Side-chain substitutions in a minibinder against the ribonuclease VapC

The binder covered a surface of helices and adjoining loops on VapC, a ribonuclease from Pseudomonadota. This surface combined nonpolar leucine, isoleucine, methionine and alanine side chains with both acidic and basic residues. All structures and binding effects described here were computed rather than measured, and may be mistaken.

The target sequence was: MIILDTNVVSELMKAEPDEQVIAWLGQQPVASLFTTTITQAEIFYGLSLLPEGRRKQALLEAANLMFIEDLADRILSFDASAAMSYSDILGERRRAGKTMSQFNAQIAAIAQSRGAKLATRNVKDFIDSGIDIVDPWRR

The starting minibinder, of 94 residues, was: SIIVFVRFALPVIKNGRPEYAAARIQFDLRNNVVIVEAVVEDSRFRVRIDLNGPRARAEAEVDTDDPDLDVEFGVLANGRRYVVRVTKDGADVR

At each step, a variant of the binder was compared with the best design so far, called the reference, which was initially the starting design.

In step 1, Val4Trp with Val6Phe left the predicted association with the target about the same. In the binder's first strand, Val4 had rested on target Ile22 and Leu25, and Val6 on target Leu12 and Pro17. Trp4 only grazed Leu25, whereas Phe6 reached target Leu4, Val9, Leu12 and Met66. The binder shifted, gaining contacts with target Ala62 and Asp70 but losing one with Glu16, along with the backbone hydrogen bond from binder Arg7 to Leu12. Gains and losses may have cancelled, and neither substitution was kept.

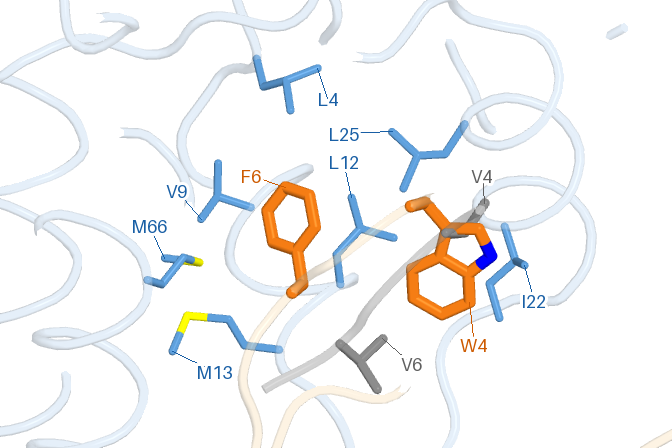
Val4Trp and Val6Phe near target Leu12, Ile22, Leu25 and Met66, with old side chains gray, new ones orange and target residues blue. These views use one predicted model apiece and draw its polar contacts as dashes; some don't hold up in repeat predictions, and the text doesn't count them.

In step 2, Arg7Asp was predicted to destabilize the complex. From a binder loop, Arg7 had lain against target Ala62, Leu65, Met66 and Asp70 and formed salt bridges with Glu69 and Asp70. The variant could not be placed reliably and was dropped. Aspartate presumably lacked the reach to cross the nonpolar residues and brought a negative charge toward an acidic patch.

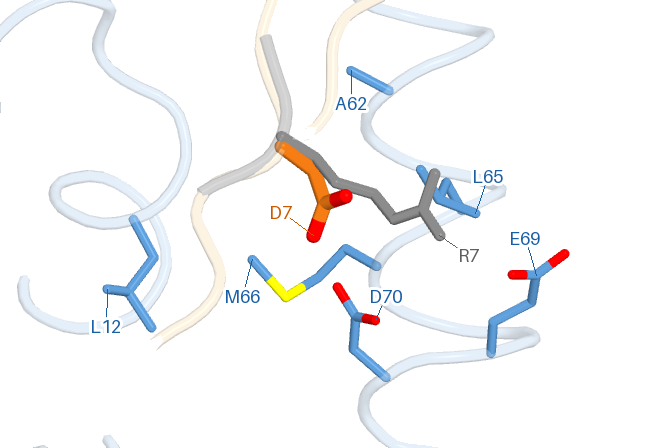
Arg7Asp with target Leu12, Ala62, Leu65, Met66, Glu69 and Asp70.

In step 3, Leu76Phe did not appreciably alter the binder's computed affinity. Both side chains, projecting from the seventh strand, lay against target Glu16. The larger ring found no additional partner, and leucine was retained.

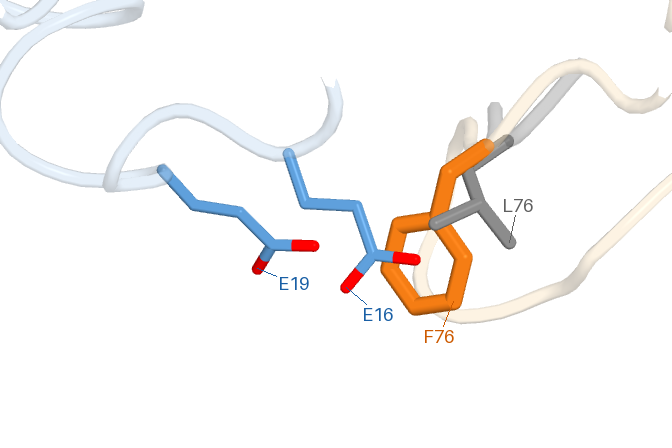
Leu76Phe beside target Glu16 and Glu19.

In step 4, predicted binding strength for Arg7Glu was lower than for the reference. No dependable pose emerged, and arginine stayed. Although longer than aspartate, glutamate likewise could not replace the salt bridges to target Glu69 and Asp70, and probably repelled those residues.

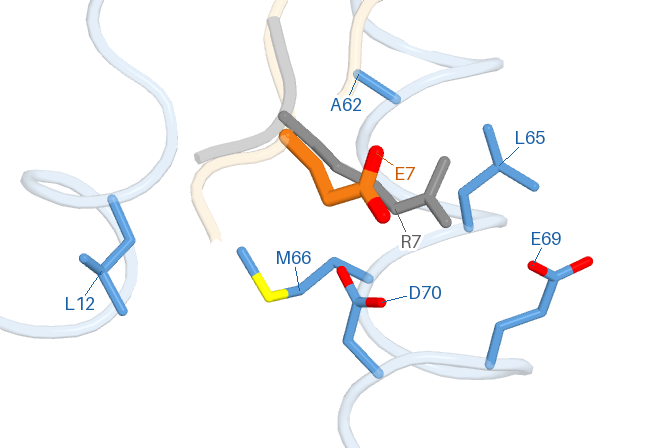
Arg7Glu with target Leu12, Ala62, Leu65, Met66, Glu69 and Asp70.

In step 5, the variant carrying Val6Asp and Ala9Trp had far lower expected affinity than the reference. Binder Val6 had covered target Leu12 and Pro17, while Ala9, in the second strand, had sat against target Ala58 and Leu59. The variant's placement was uncertain, and it was discarded. Charge at the first site or crowding at the second could have been responsible.

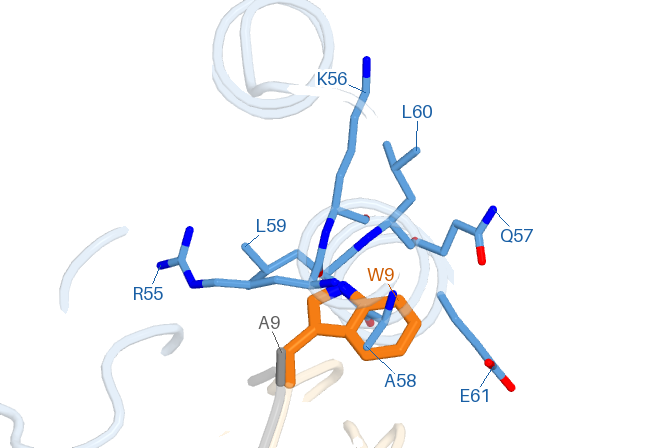
Ala9Trp laid onto the reference pose, beside target Arg55 through Glu61.

In step 6, Val6Asp alone greatly weakened the modelled association, again without a reliable pose, and was rejected. This substitution was therefore sufficient for a large loss, which left the effect of Ala9Trp unresolved. Placing a carboxylate against target Leu12 and Pro17 would probably strip it of water without offering a compensating partner.

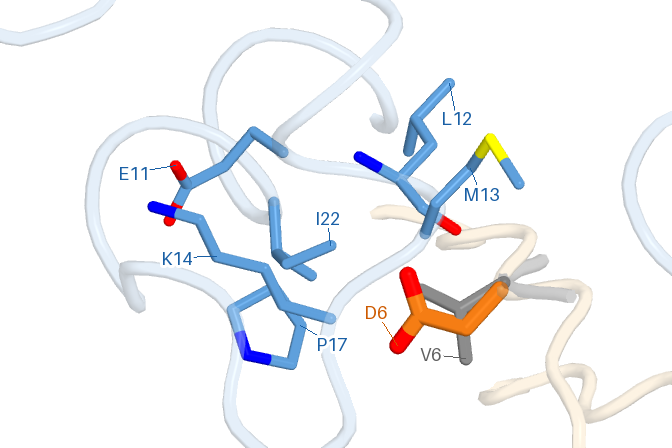
Val6Asp laid onto the reference pose, near target Leu12, Met13, Pro17 and Ile22.

In step 7, Val6Ala with Arg7Lys destabilized the predicted complex. The binding geometry was unresolved, and the pair was set aside. Alanine offered less surface to target Leu12 and Pro17, while lysine kept the charge but lacked the broad guanidinium group that had engaged target Glu69 and Asp70. Either difference might have mattered.

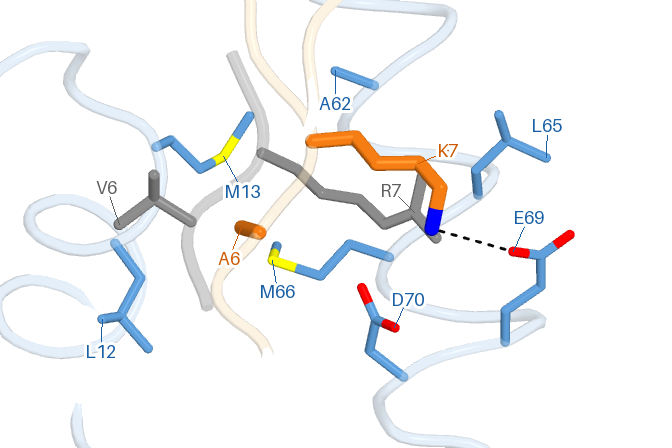
Val6Ala and Arg7Lys near target Leu12, Met13, Met66, Glu69 and Asp70.

In step 8, Ala9Thr decreased the binder's predicted affinity and was not kept. The alanine methyl group had fitted against target Ala58 and Leu59, whereas the threonine variant had no well-defined pose. A plausible reading was that this close approach to the helix poorly accommodated a branched, partly polar side chain.

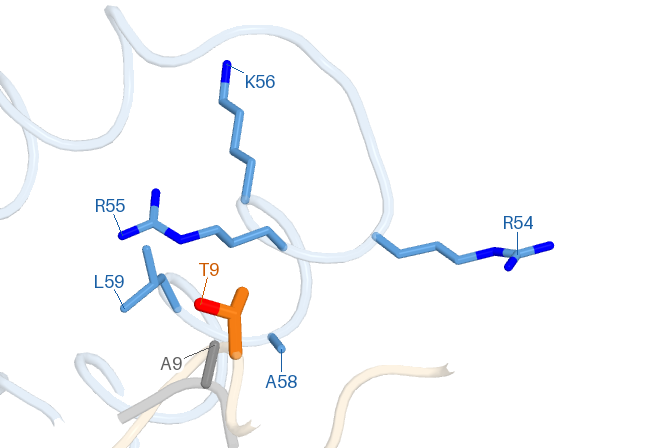
Ala9Thr laid onto the reference pose, near target Arg55, Ala58 and Leu59.

In step 9, computed binding for Arg7Val was weaker than for the reference, which was retained. The variant could not be positioned with confidence. Valine introduced no repulsion from target Glu69 and Asp70, so losing arginine's reach and salt bridges appeared costly in itself.

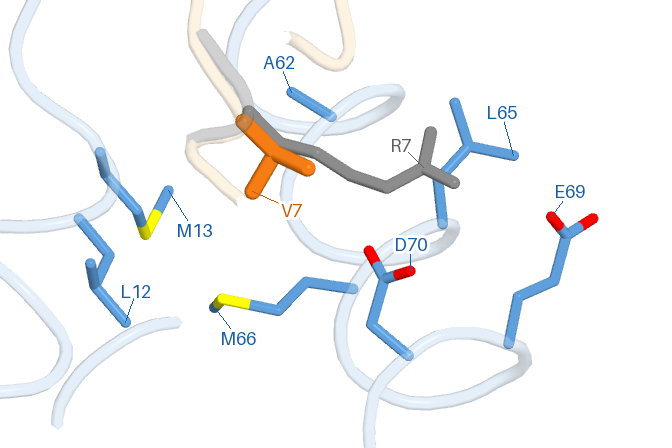
Arg7Val near target Leu12, Ala62, Leu65, Met66, Glu69 and Asp70.

In step 10, the variant combining Phe5Leu and Tyr20Phe was similar to the reference in predicted affinity. In the first strand, Leu5 preserved the contact that Phe5 had made with target Asp70. In the third, Tyr20 had lain along target Arg54 and Arg55, while Phe20 kept only Arg55. The tyrosine hydroxyl seemed dispensable in this pairing, but the reference was not replaced.

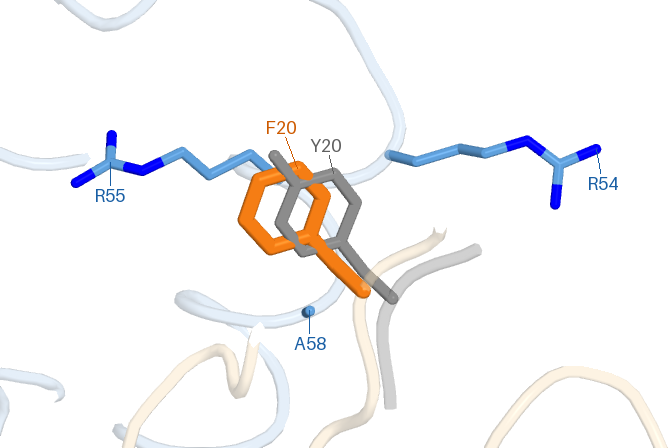
Tyr20Phe with target Arg54, Arg55 and Ala58.

In step 11, Arg7Ile with Tyr20Thr sharply weakened the computed association. The pair removed both the charge that had met target Glu69 and Asp70 and the ring that had met Arg54 and Arg55. No trustworthy pose remained, the two effects could not be separated, and both substitutions were dropped.

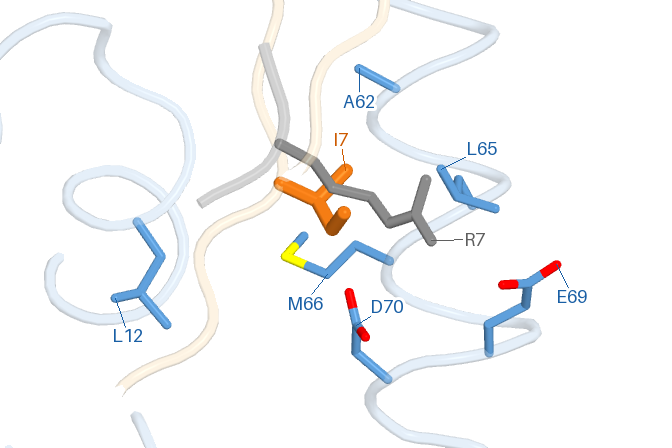
Arg7Ile with target Leu12, Ala62, Leu65, Met66, Glu69 and Asp70.

In step 12, Glu19Asp was predicted to stabilize the complex. Binder Glu19, in the third strand, had both leaned on target Arg54 and formed a salt bridge with it, whereas Asp19 kept only the salt bridge. The shorter side chain may have held the charge pair at a smaller cost in flexibility, although the contacts alone did not explain the gain. This variant became the reference.

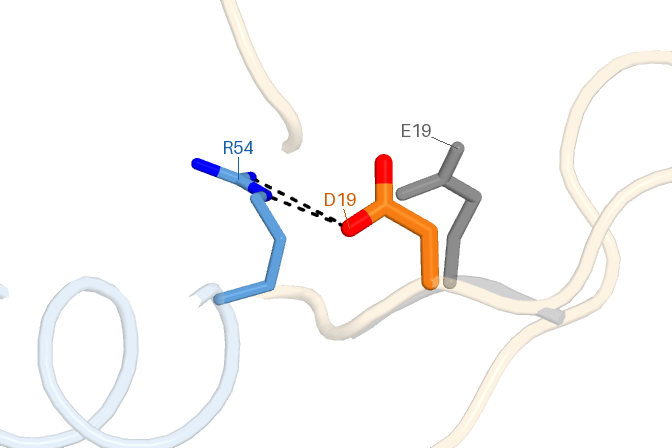
Glu19Asp beside target Arg54.

In step 13, Phe5His decreased the binder's expected affinity. Phenylalanine had rested against target Asp70, but histidine only brushed Asp70 and Leu12, and was not kept. Together with the tolerance of leucine in step 10, this suggested that nonpolar bulk mattered more here than a ring.

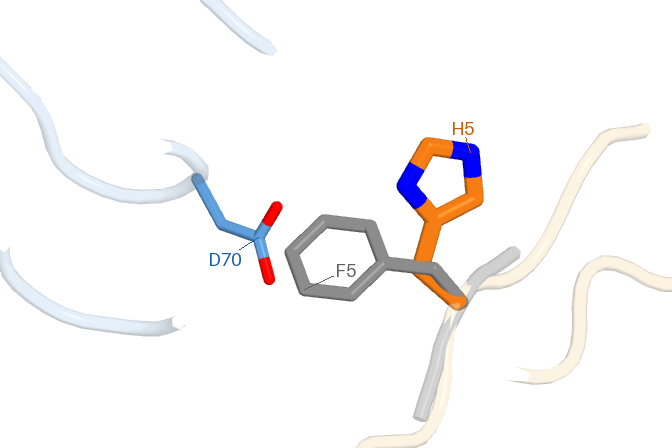
Phe5His beside target Asp70.

In step 14, modelled binding strength for Ile2Trp with Asn78Gln was higher than for the reference. Both positions lay in binder loops. Ile2 had lightly touched target Gly26, Trp2 skimmed Gly26 and Gln27, and neither residue at position 78 made a persistent contact. Binder Phe8 also lost contact with target Met13. These changes offered no clear explanation, and both substitutions were carried forward.

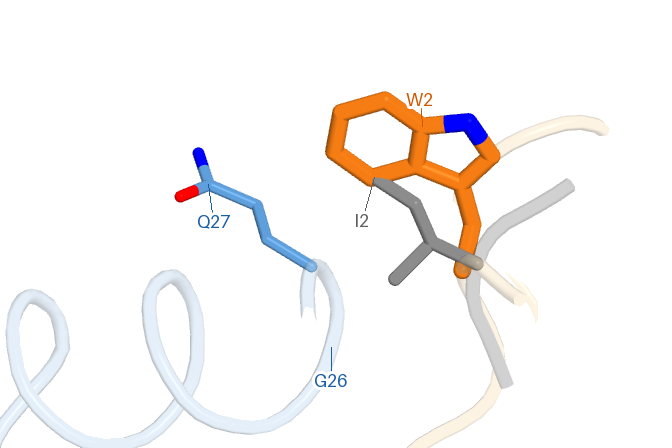
Ile2Trp near target Gly26 and Gln27.

In step 15, the variant bearing Ser1His and Arg7Ile had far lower predicted affinity and was discarded. At the binder's amino terminus, Ser1 had grazed target Gly26 and Gln27, whereas His1 settled on Gln28 and Pro29. Ile7 retained the backbone hydrogen bond to target Leu12 and lay against Ala62, Met66 and Asp70, and binder Phe8 regained target Met13. However, the Leu65 contact and the salt bridges to Glu69 and Asp70 were gone. Given the single substitutions of Arg7, that loss was the likely cause, although His1 could have contributed.

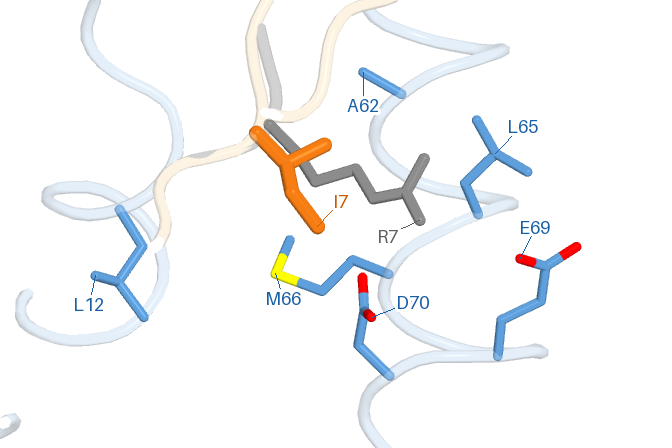
Arg7Ile among target Leu12, Ala62, Leu65, Met66, Glu69 and Asp70.

In step 16, Phe8Val strengthened the predicted association. Phe8, in the binder loop beside Arg7, had contacted target Lys14 and Ala15, and valine added Met13. Elsewhere, binder Ser1 gained packing and a hydrogen bond to the backbone of target Val30, and binder Val4 regained target Leu25. Binder Phe5, Val6 and Ala22 lost contact with target Asp70, Pro17 and Ala62, respectively. The smaller residue may have let the binder settle more favorably against the target loop, and it entered the reference.

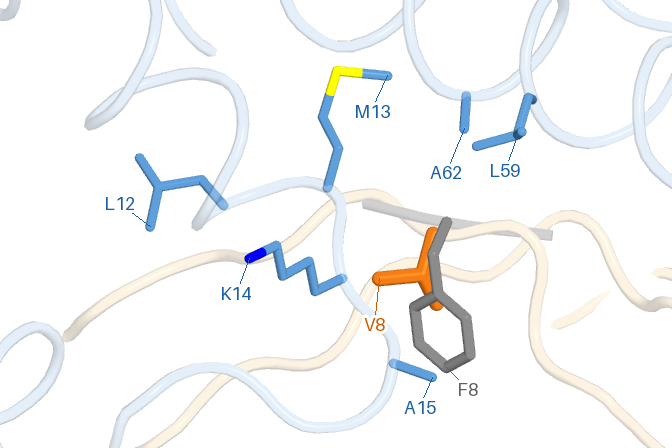
Phe8Val with target Leu12, Met13, Lys14, Ala15, Leu59 and Ala62.

In step 17, Ala9Tyr with Tyr20Trp strongly destabilized the modelled complex. Tyr9 added target Arg55 to alanine's contacts with Ala58 and Leu59, while Trp20 kept Arg54 but lost Arg55. Also lost were the hydrogen bond from binder Ser1 to target Val30, the contact of binder Ala22 with target Glu61, and a salt bridge from binder Glu41 to target Arg54. Two enlarged side chains may have crowded the same helix, and neither was retained.

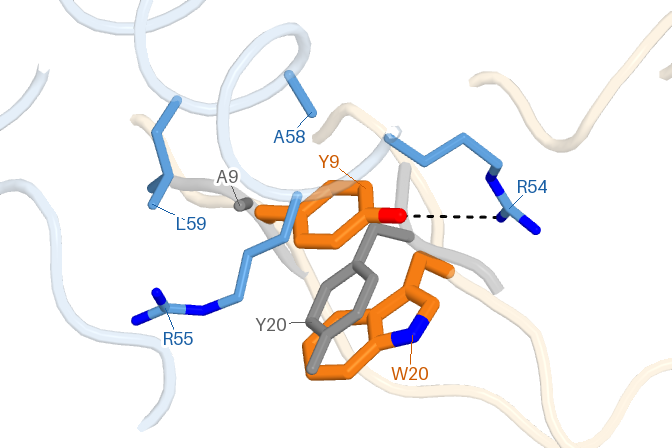
Ala9Tyr and Tyr20Trp with target Arg54, Arg55, Ala58 and Leu59.

In step 18, Val8Pro with Ala21Ile increased the binder's computed affinity. Pro8 kept target Lys14 and Ala15 but gave up Met13, while Ile21, in the third strand, touched target Ala58 as faintly as alanine had. Binder Ala22 regained target Ala62, although binder Glu41 lost its salt bridge to target Arg54 and binder Lys14 came close to that like-charged residue. Proline may have stiffened the loop in a suitable shape, but neither substitution was tested alone. Both were carried forward.

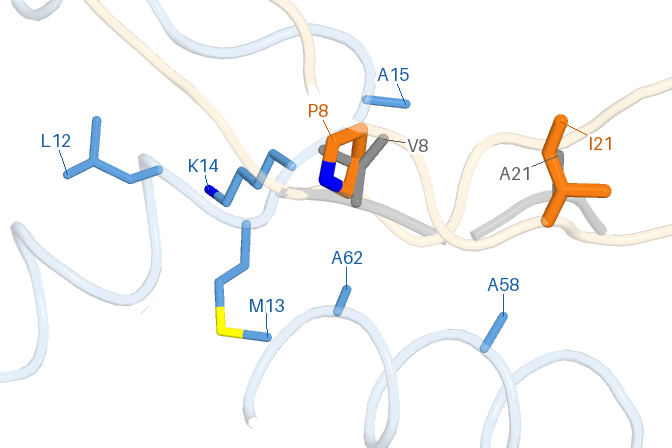
Val8Pro and Ala21Ile near target Met13, Lys14, Ala15, Ala58 and Ala62.

The design from step 18 was the best overall and was predicted to bind far better than the start. It differed from the start by Ile2Trp, Phe8Pro, Glu19Asp, Ala21Ile and Asn78Gln.

Its sequence was: SWIVFVRPALPVIKNGRPDYIAARIQFDLRNNVVIVEAVVEDSRFRVRIDLNGPRARAEAEVDTDDPDLDVEFGVLAQGRRYVVRVTKDGADVR

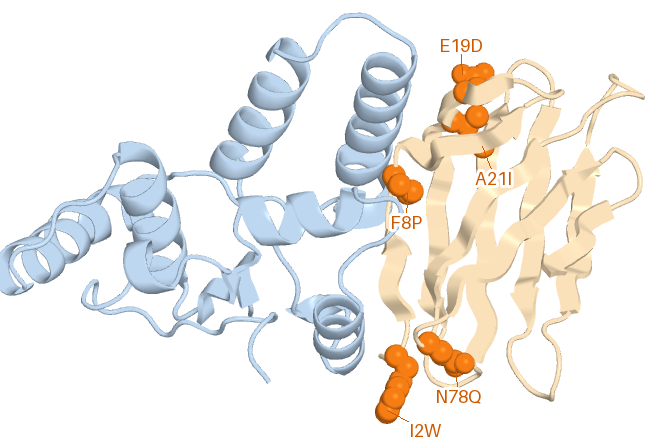
The whole final complex, with the target pale blue, the binder pale orange and side chains that differ from the start as orange spheres.

Taken together, the predictions favored arginine at binder position 7, where it crossed target Ala62, Leu65 and Met66 to pair with Glu69 and Asp70 while its backbone bonded to Leu12. They also favored nonpolar residues at binder positions 4 to 6, with Val4 on target Ile22 and Leu25 and Val6 on target Leu12. A compact valine or proline suited position 8, the latter tested only alongside Ile21. Along the target helix bearing Arg54, Arg55, Ala58 and Leu59, the preferred binder residues were alanine at 9, aspartate at 19, and tyrosine or possibly phenylalanine at 20.

In the final model, further support came from hydrogen bonds between the binder's first two residues and the target backbone at Gly26, Gln28 and Val30, and from the backbone of binder Gln78 and Gly79 to target Glu19. Binder Arg24 and Arg81 paired with target Asp70 and Glu16, and binder Phe27 and Leu29 covered target Ile22, although none of these supporting contacts was tested in isolation. The predictions disfavored acidic or short nonpolar replacements for Arg7, a negative charge at position 6, histidine at 5, threonine at 9, and larger aromatic residues at 9 and 20 together.